# Side-chain replacements in a minibinder against an Enterocin A immunity superfamily protein

The target surface considered here consists of helices and their adjoining loops, with charged, polar and hydrophobic side chains side by side. It belongs to an Enterocin A immunity superfamily protein from Furfurilactobacillus siliginis.

Target sequence: MKQTEAIQQAAKDEVHELYNRLSQRTEQSVALLDITDVLMQVYRKIDTTERPEQLLDQLMNYIRNTSMVHHLHFSRDEEANIINLETLGTRVGFNSRSRSVVTKQEFYKLGEVVPQHSAK

Starting binder, 75 residues: DLEKELEEVAKERKSPMSRNNFILAVLYAMTQEDEGLKQEVLERLYKAYKEILKEHGINTEKIKSFFKKYFGISD

Predicted structure:
Amino acid sequence: MKQTEAIQQAAKDEVHELYNRLSQRTEQSVALLDITDVLMQVYRKIDTTERPEQLLDQLMNYIRNTSMVHHLHFSRDEEANIINLETLGTRVGFNSRSRSVVTKQEFYKLGEVVPQHSAK
Amino acid sequence: DLEKELEEVAKERKSPMSRNNFILAVLYAMTQEDEGLKQEVLERLYKAYKEILKEHGINTEKIKSFFKKYFGISD
Repeated sequence: MKQTEAIQQAAKDEVHELYNRLSQRTEQSVALLDITDVLMQVYRKIDTTERPEQLLDQLMNYIRNTSMVHHLHFSRDEEANIINLETLGTRVGFNSRSRSVVTKQEFYKLGEVVPQHSAK
Repeated sequence: DLEKELEEVAKERKSPMSRNNFILAVLYAMTQEDEGLKQEVLERLYKAYKEILKEHGINTEKIKSFFKKYFGISD
């Protein structure tokens, strides 16, 4: 298996695990739902994107920023998935210097409906 | 000043790890109220970052000194 394909497969596995763990939480805040939506988008795209390392870098930026803003706390196992994803993005060989906060819309194509959530 | 030294460590990095995401991960860990989980996340970040630097033949002394100084984390 080529290094890039192995990294893409590992990323899919980590995204899938993280998505499942977060989706199984009893309480689902708007921020958590936004994260799982983004995880699903990344899962669908990681095998076909031209720049998998950029997609992972964007994903990790989104997760960490959203978590800080909304005071989200991840379990030990969830943090393992997140850190593994951060590490995988680096091994694809890119050192991104982006300072921009990544938003949910950046994971959707023009014309796609971006799911909206509201607090009950 | 922790934030200044964090930027210096990140700037000295010539590795492929995203400078911005490393900074964010450390800052995120510092917001955790559970000291045990906070420490575990920081230890995992240290080990992962150190391994990536080693894979690319980059000296790890600055990252080692930083984590030891601010978080008491060492090999």

All structures and binding effects described here are computed predictions, not measurements. The starting binder, which cannot be placed reliably on the target, is the first lead. Each variant makes one replacement in the current lead, the best design so far.

(1) The predicted affinity of the Ala48 to Asn variant probably stays level with that of the current lead. This replacement puts a polar amide in binder helix 3, but neither design has a dependable pose, so there are no contacts to interpret. Ala48 stays.

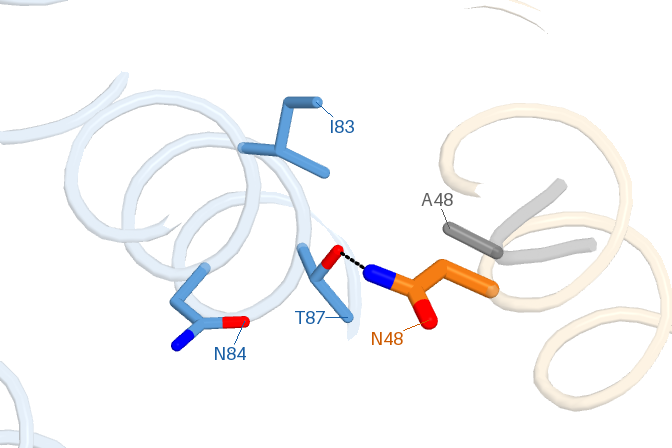
Ala48 to Asn, with the old side chain gray, the new one orange, and target Ile83, Asn84 and Thr87 blue. Here and below, any dashes link polar atoms that lie close in one sampled model; the text counts only contacts that most of the models share.

(2) For the Arg19 to Glu variant, computed affinity rises relative to the current lead. The binder now adopts a defined pose, although Glu19, in helix 2, only grazes target Asn95. The charge reversal may suit the nearby target Arg97, but direct contacts do not explain the gain. Glu19 is carried forward.

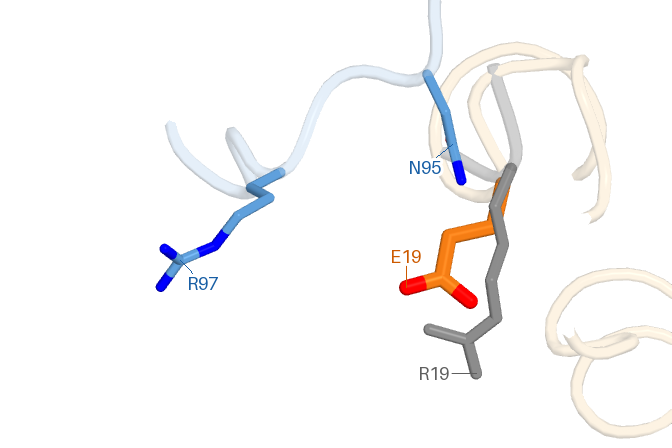
Arg19 to Glu, with target Asn95 and Arg97.

(3) Glu40 to Asp registers as a predicted regression from the current lead. Glu40, in binder helix 3, lies against target Arg76 and forms a salt bridge with it, whereas the variant has no reliable placement. Aspartate keeps the charge but is one methylene shorter, which suggests that reach matters. Glu40 is retained.

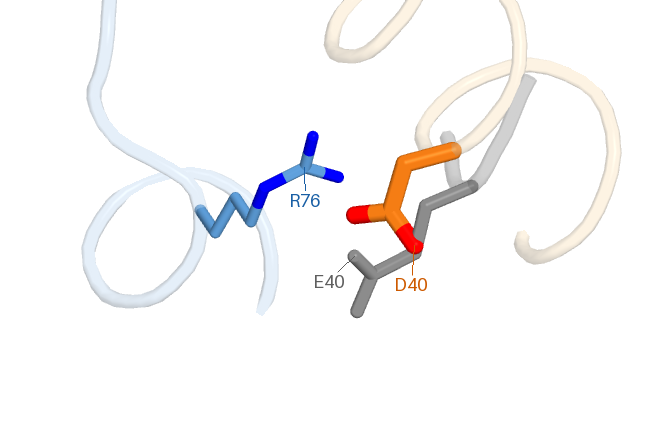
Glu40 to Asp, with target Arg76.

(4) Carrying Leu24 to Val, the modelled complex appears less stable than that of the current lead. Leu24, in binder helix 2, rests against target Asn65, and with valine the pose becomes uncertain. The shorter, beta-branched side chain may fail to span the gap, and it also favors helices less. Leu24 stays.

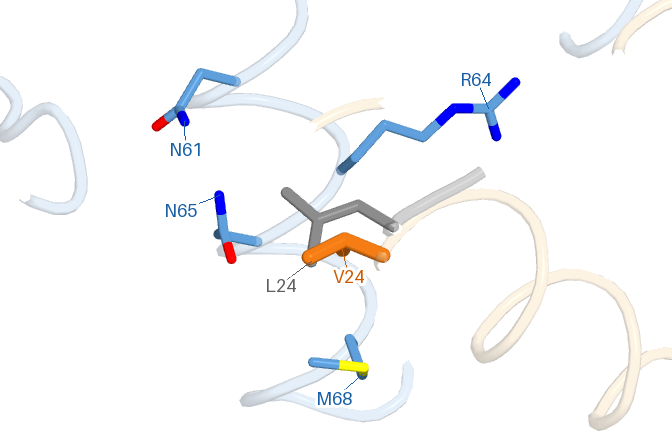
Leu24 to Val, with target Asn61, Arg64, Asn65 and Met68.

(5) The predicted effect of Glu19 to Ala on binding is unfavorable. Binder Glu19 makes only marginal contact with target Asn95, yet the defined pose disappears without it. Since neither arginine nor alanine supports a pose, glutamate probably contributes something of its own, perhaps longer-range electrostatic attraction. It is kept.

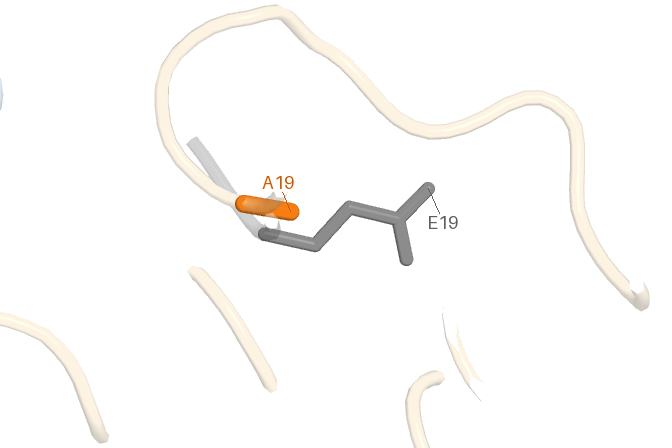
Glu19 to Ala, with no target residue near enough to draw.

(6) In the Val41 to Asp variant, computed binding is far weaker than in the current lead. Val41, in binder helix 3, sits against target Glu79, while the variant cannot be placed with confidence. Aspartate would bring two carboxylates together, so repulsion is a likely cause. Val41 remains.

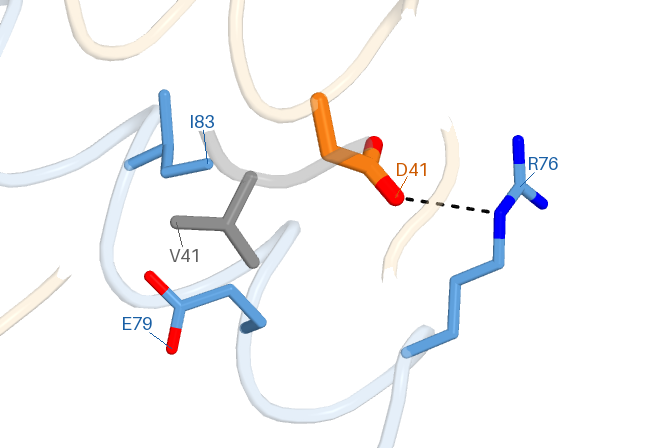
Val41 to Asp, with target Arg76, Glu79 and Ile83.

(7) The Arg13 to Phe variant's affinity is predicted to rise far above that of the current lead. Arg13, in binder helix 1, has no lasting target contact, whereas phenylalanine settles against target Thr90. The pose shifts: binder Met17 gains packing with target Asp57 and Asn61, and binder Ile52 with Thr90, while binder Asn21 loses a hydrogen bond to Asp57. The ring plausibly provides a nonpolar anchor that seats this end of the binder more closely. This variant becomes the lead.

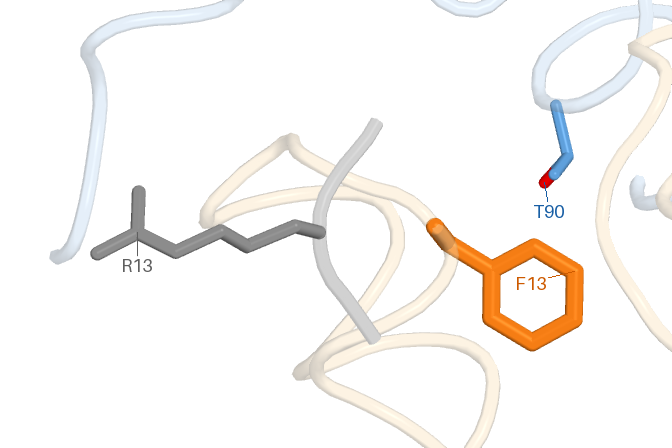
Arg13 to Phe, with target Thr90 and the old binder superposed on the new pose.

(8) For the Pro16 to Tyr variant, expected affinity falls far below that of the current lead. Pro16, at the start of binder helix 2, brushes target Ser96, Ser98 and Arg99, and tyrosine only skims target Phe94 and Ser96. In the shifted pose, binder Asn21 gains hydrogen bonds to target Asp57 and Asn61, but binder Met17 loses its packing against both, and binder Phe13 leaves target Thr90. The bulky ring, or the loss of proline's rigidity, may unseat this region. Pro16 stays.

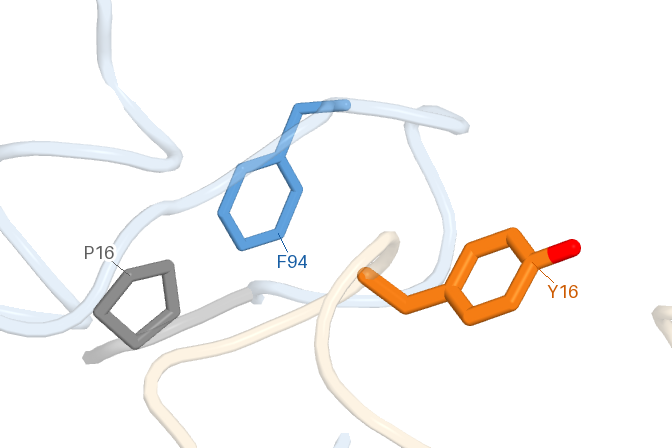
Pro16 to Tyr, with target Phe94 and the old binder superposed on the new pose.

(9) Asn21 to Lys registers as a large regression in predicted binding. Asn21, in binder helix 2, hydrogen-bonds to the backbone of target Asp57 and lies against target Asn61. With lysine, no trustworthy pose emerges. Despite acidic target residues nearby, the site seems to suit a compact amide better than a long cation. Asn21 is retained.

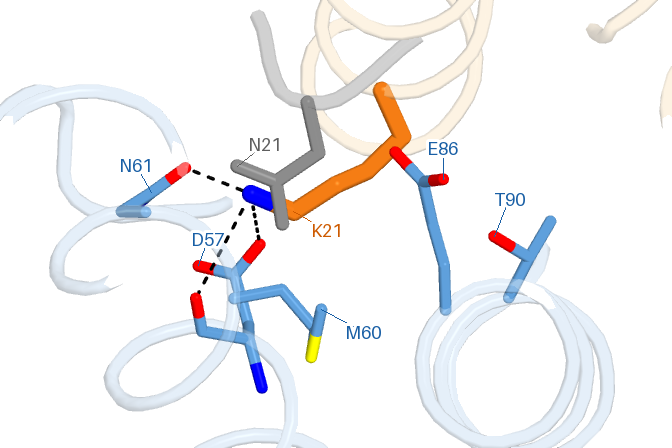
Asn21 to Lys, with target Asp57, Met60, Asn61, Glu86 and Thr90.

(10) Carrying Tyr28 to Asn, the modelled complex appears far more stable than that of the current lead. Tyr28, in binder helix 2, contacts target Arg64, Ser67, Met68 and Phe74 and hydrogen-bonds to the backbone of target Leu72. Asparagine keeps the packing with Arg64 and Met68 and forms hydrogen bonds to Ser67 and the Arg64 backbone. The small amide probably matches the polar groups of this target helix better than the ring does. Asn28 is carried forward.

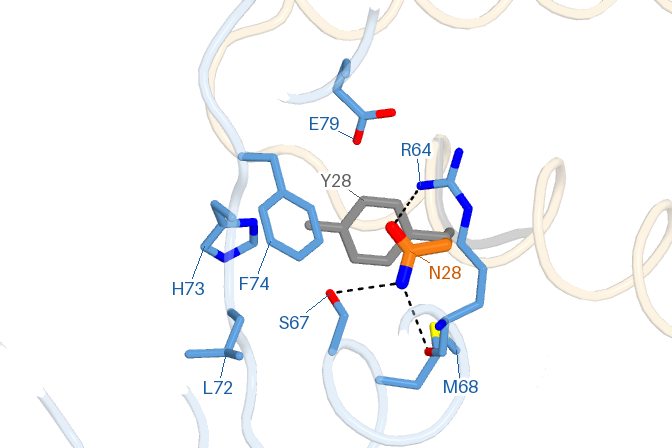
Tyr28 to Asn, with target residues including Arg64, Ser67, Met68, Leu72 and Phe74.

(11) The computed affinity of the Ile52 to Val variant probably stays level with that of the current lead. Both side chains reach from binder helix 3 to target Thr87 and Thr90, so the extra carbon of isoleucine seems dispensable. A new contact between binder Ile58 and target Val92 brings no clear benefit, and Ile52 stays.

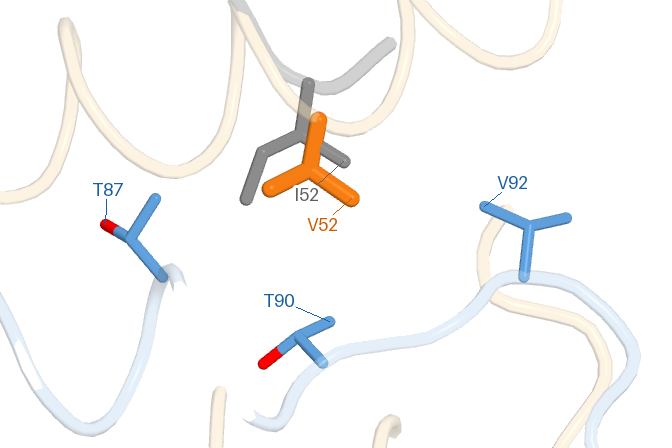
Ile52 to Val, with target Thr87, Thr90 and Val92.

(12) For the Leu45 to Ile variant, predicted affinity stays about level with that of the current lead. Either isomer, in binder helix 3, meets target Ile83, suggesting that this hydrophobic contact tolerates a change in branching. Binder Thr31 gains a backbone hydrogen bond to target His73, but the lead is unchanged.

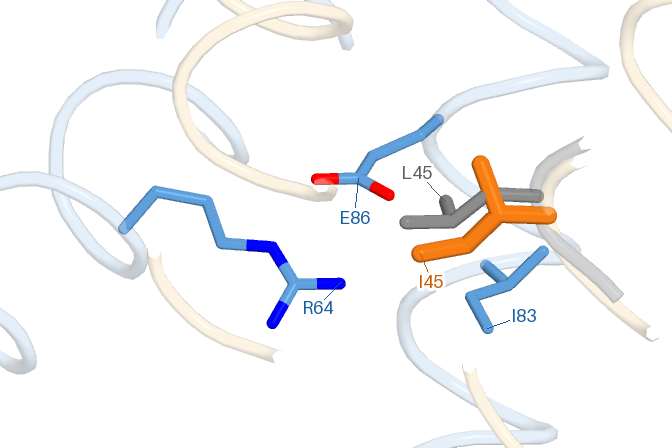
Leu45 to Ile, with target Arg64, Ile83 and Glu86.

(13) Phe13 to Asp registers as a large computed regression from the current lead. Binder Phe13 packs against target Thr90 and shares a backbone-to-backbone hydrogen bond with target Gly93, whereas aspartate merely grazes target Arg97. Binder Lys14 and Ser18 lose hydrogen bonds to the target backbone at Gly93 and Arg91, and binder Met17 leaves target Asp57. New hydrogen bonds from binder Ser18 and Asn21 to Asp57, and a salt bridge from binder Glu19 to Arg97, do not compensate. With both charged residues faring much worse here, the ring probably helps hold the binder against the target loop. Phe13 is kept.

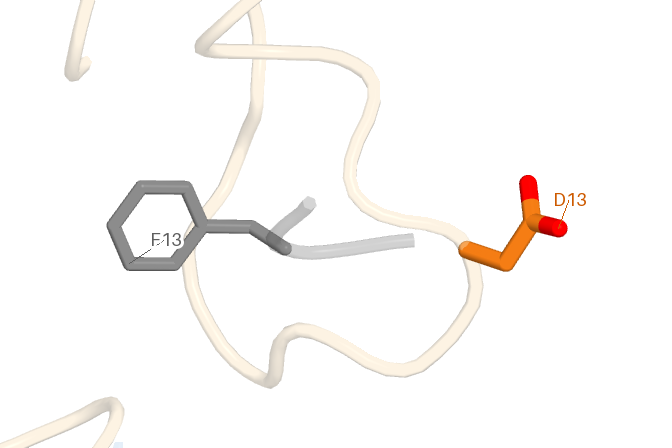
Phe13 to Asp, with the old binder superposed on the new pose and no target residue near enough to draw.

(14) In modelling, Leu45 to Arg has a strongly unfavorable effect on binding. Arginine keeps the contact with target Ile83 and adds salt bridges to target Glu79 and Glu86, but it also approaches the like charge of target Arg64. Binder Lys14 loses its backbone hydrogen bond to target Gly93. Repulsion and the cost of burying a charge may outweigh the salt bridges at a site that accepts leucine or isoleucine. Leu45 stays.

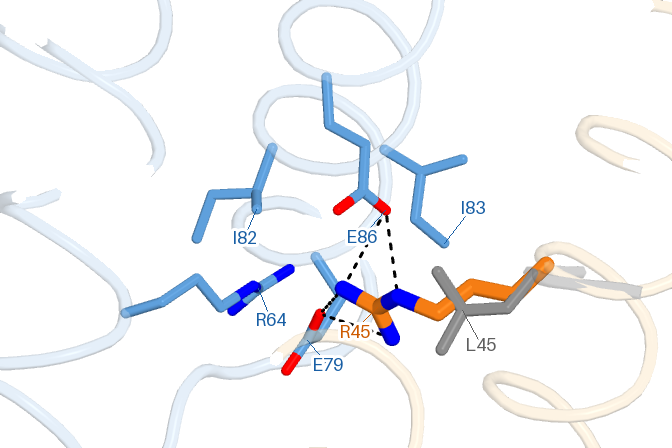
Leu45 to Arg, with target Arg64, Glu79, Ile82, Ile83 and Glu86.

(15) In the Arg44 to Gln variant, predicted binding is weaker than in the current lead. Arg44, in binder helix 3, lies against target Ile83 and close to the positive target Arg76. Glutamine keeps the Ile83 contact and removes the like-charge pairing, yet binder Glu40 loses its packing against Arg76. Arg44 may help position Glu40, one helical turn away, and it is retained.

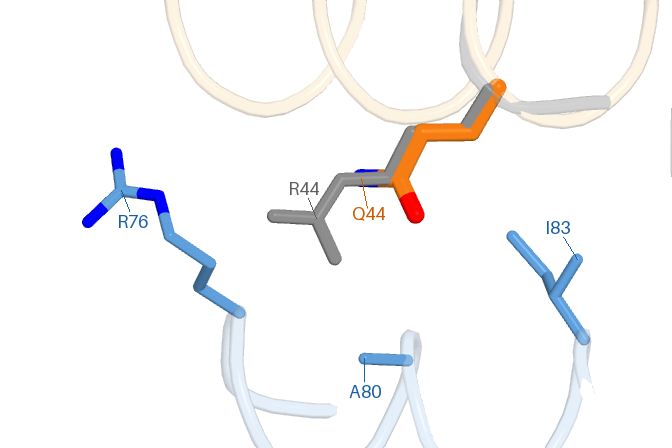
Arg44 to Gln, with target Arg76, Ala80 and Ile83.

(16) Carrying Arg44 to Pro, the modelled complex appears far less stable than that of the current lead. Proline still meets target Ile83, binder Thr31 and Gln32 gain contacts with target His73, and binder Tyr49 gains a hydrogen bond to target Glu86. However, binder Phe13 leaves target Thr90, and both it and Lys14 lose their backbone hydrogen bonds to target Gly93. Proline probably distorts helix 3, with effects that travel across the interface. Arg44 stays.

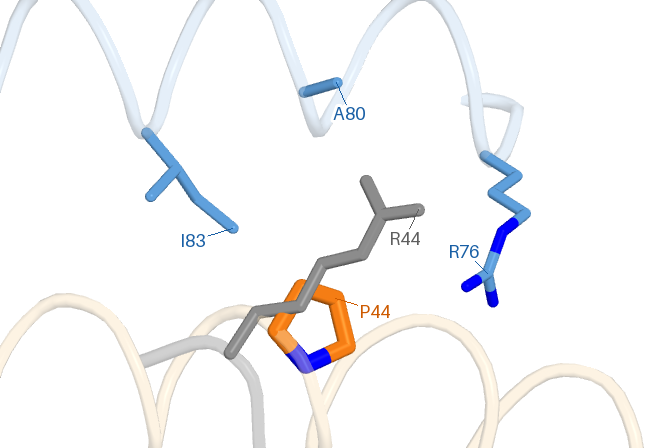
Arg44 to Pro, with target Arg76, Ala80 and Ile83.

The best design combines Arg19 to Glu, Arg13 to Phe and Tyr28 to Asn. It has a confidently modelled interface and is predicted to bind far better than the starting binder.

Final sequence: DLEKELEEVAKEFKSPMSENNFILAVLNAMTQEDEGLKQEVLERLYKAYKEILKEHGINTEKIKSFFKKYFGISD

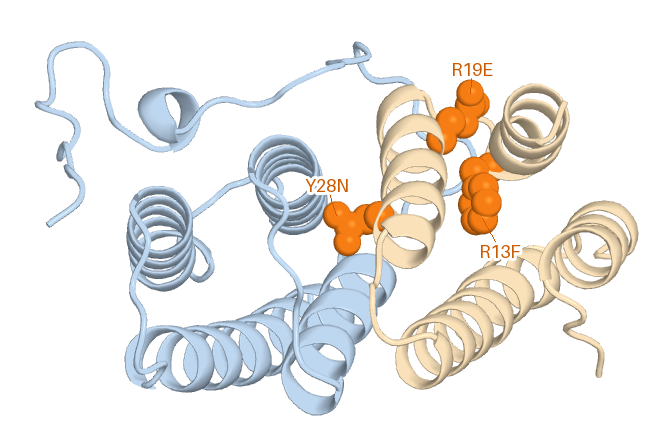
The whole final complex, with the target pale blue, the binder pale orange, and side chains that differ from the start as orange spheres.

Against this target, the predictions favor a binder with a nonpolar ring at position 13, resting on target Thr90 while the adjacent backbone pairs with target Gly93. Along binder helix 2, they favor proline at 16, glutamate at 19, leucine at 24, and compact amides at 21 and 28 that hydrogen-bond to the target backbone. Along helix 3, they favor a glutamate at 40 that reaches target Arg76, valine at 41, arginine at 44, and aliphatic side chains at 45 and 52, where modest changes of shape are tolerated. They disfavor charge at binder position 13, an acid at 41, a long cation at 21 or 45, tyrosine at 16 or 28, shorter side chains at 24 or 40, and proline at 44.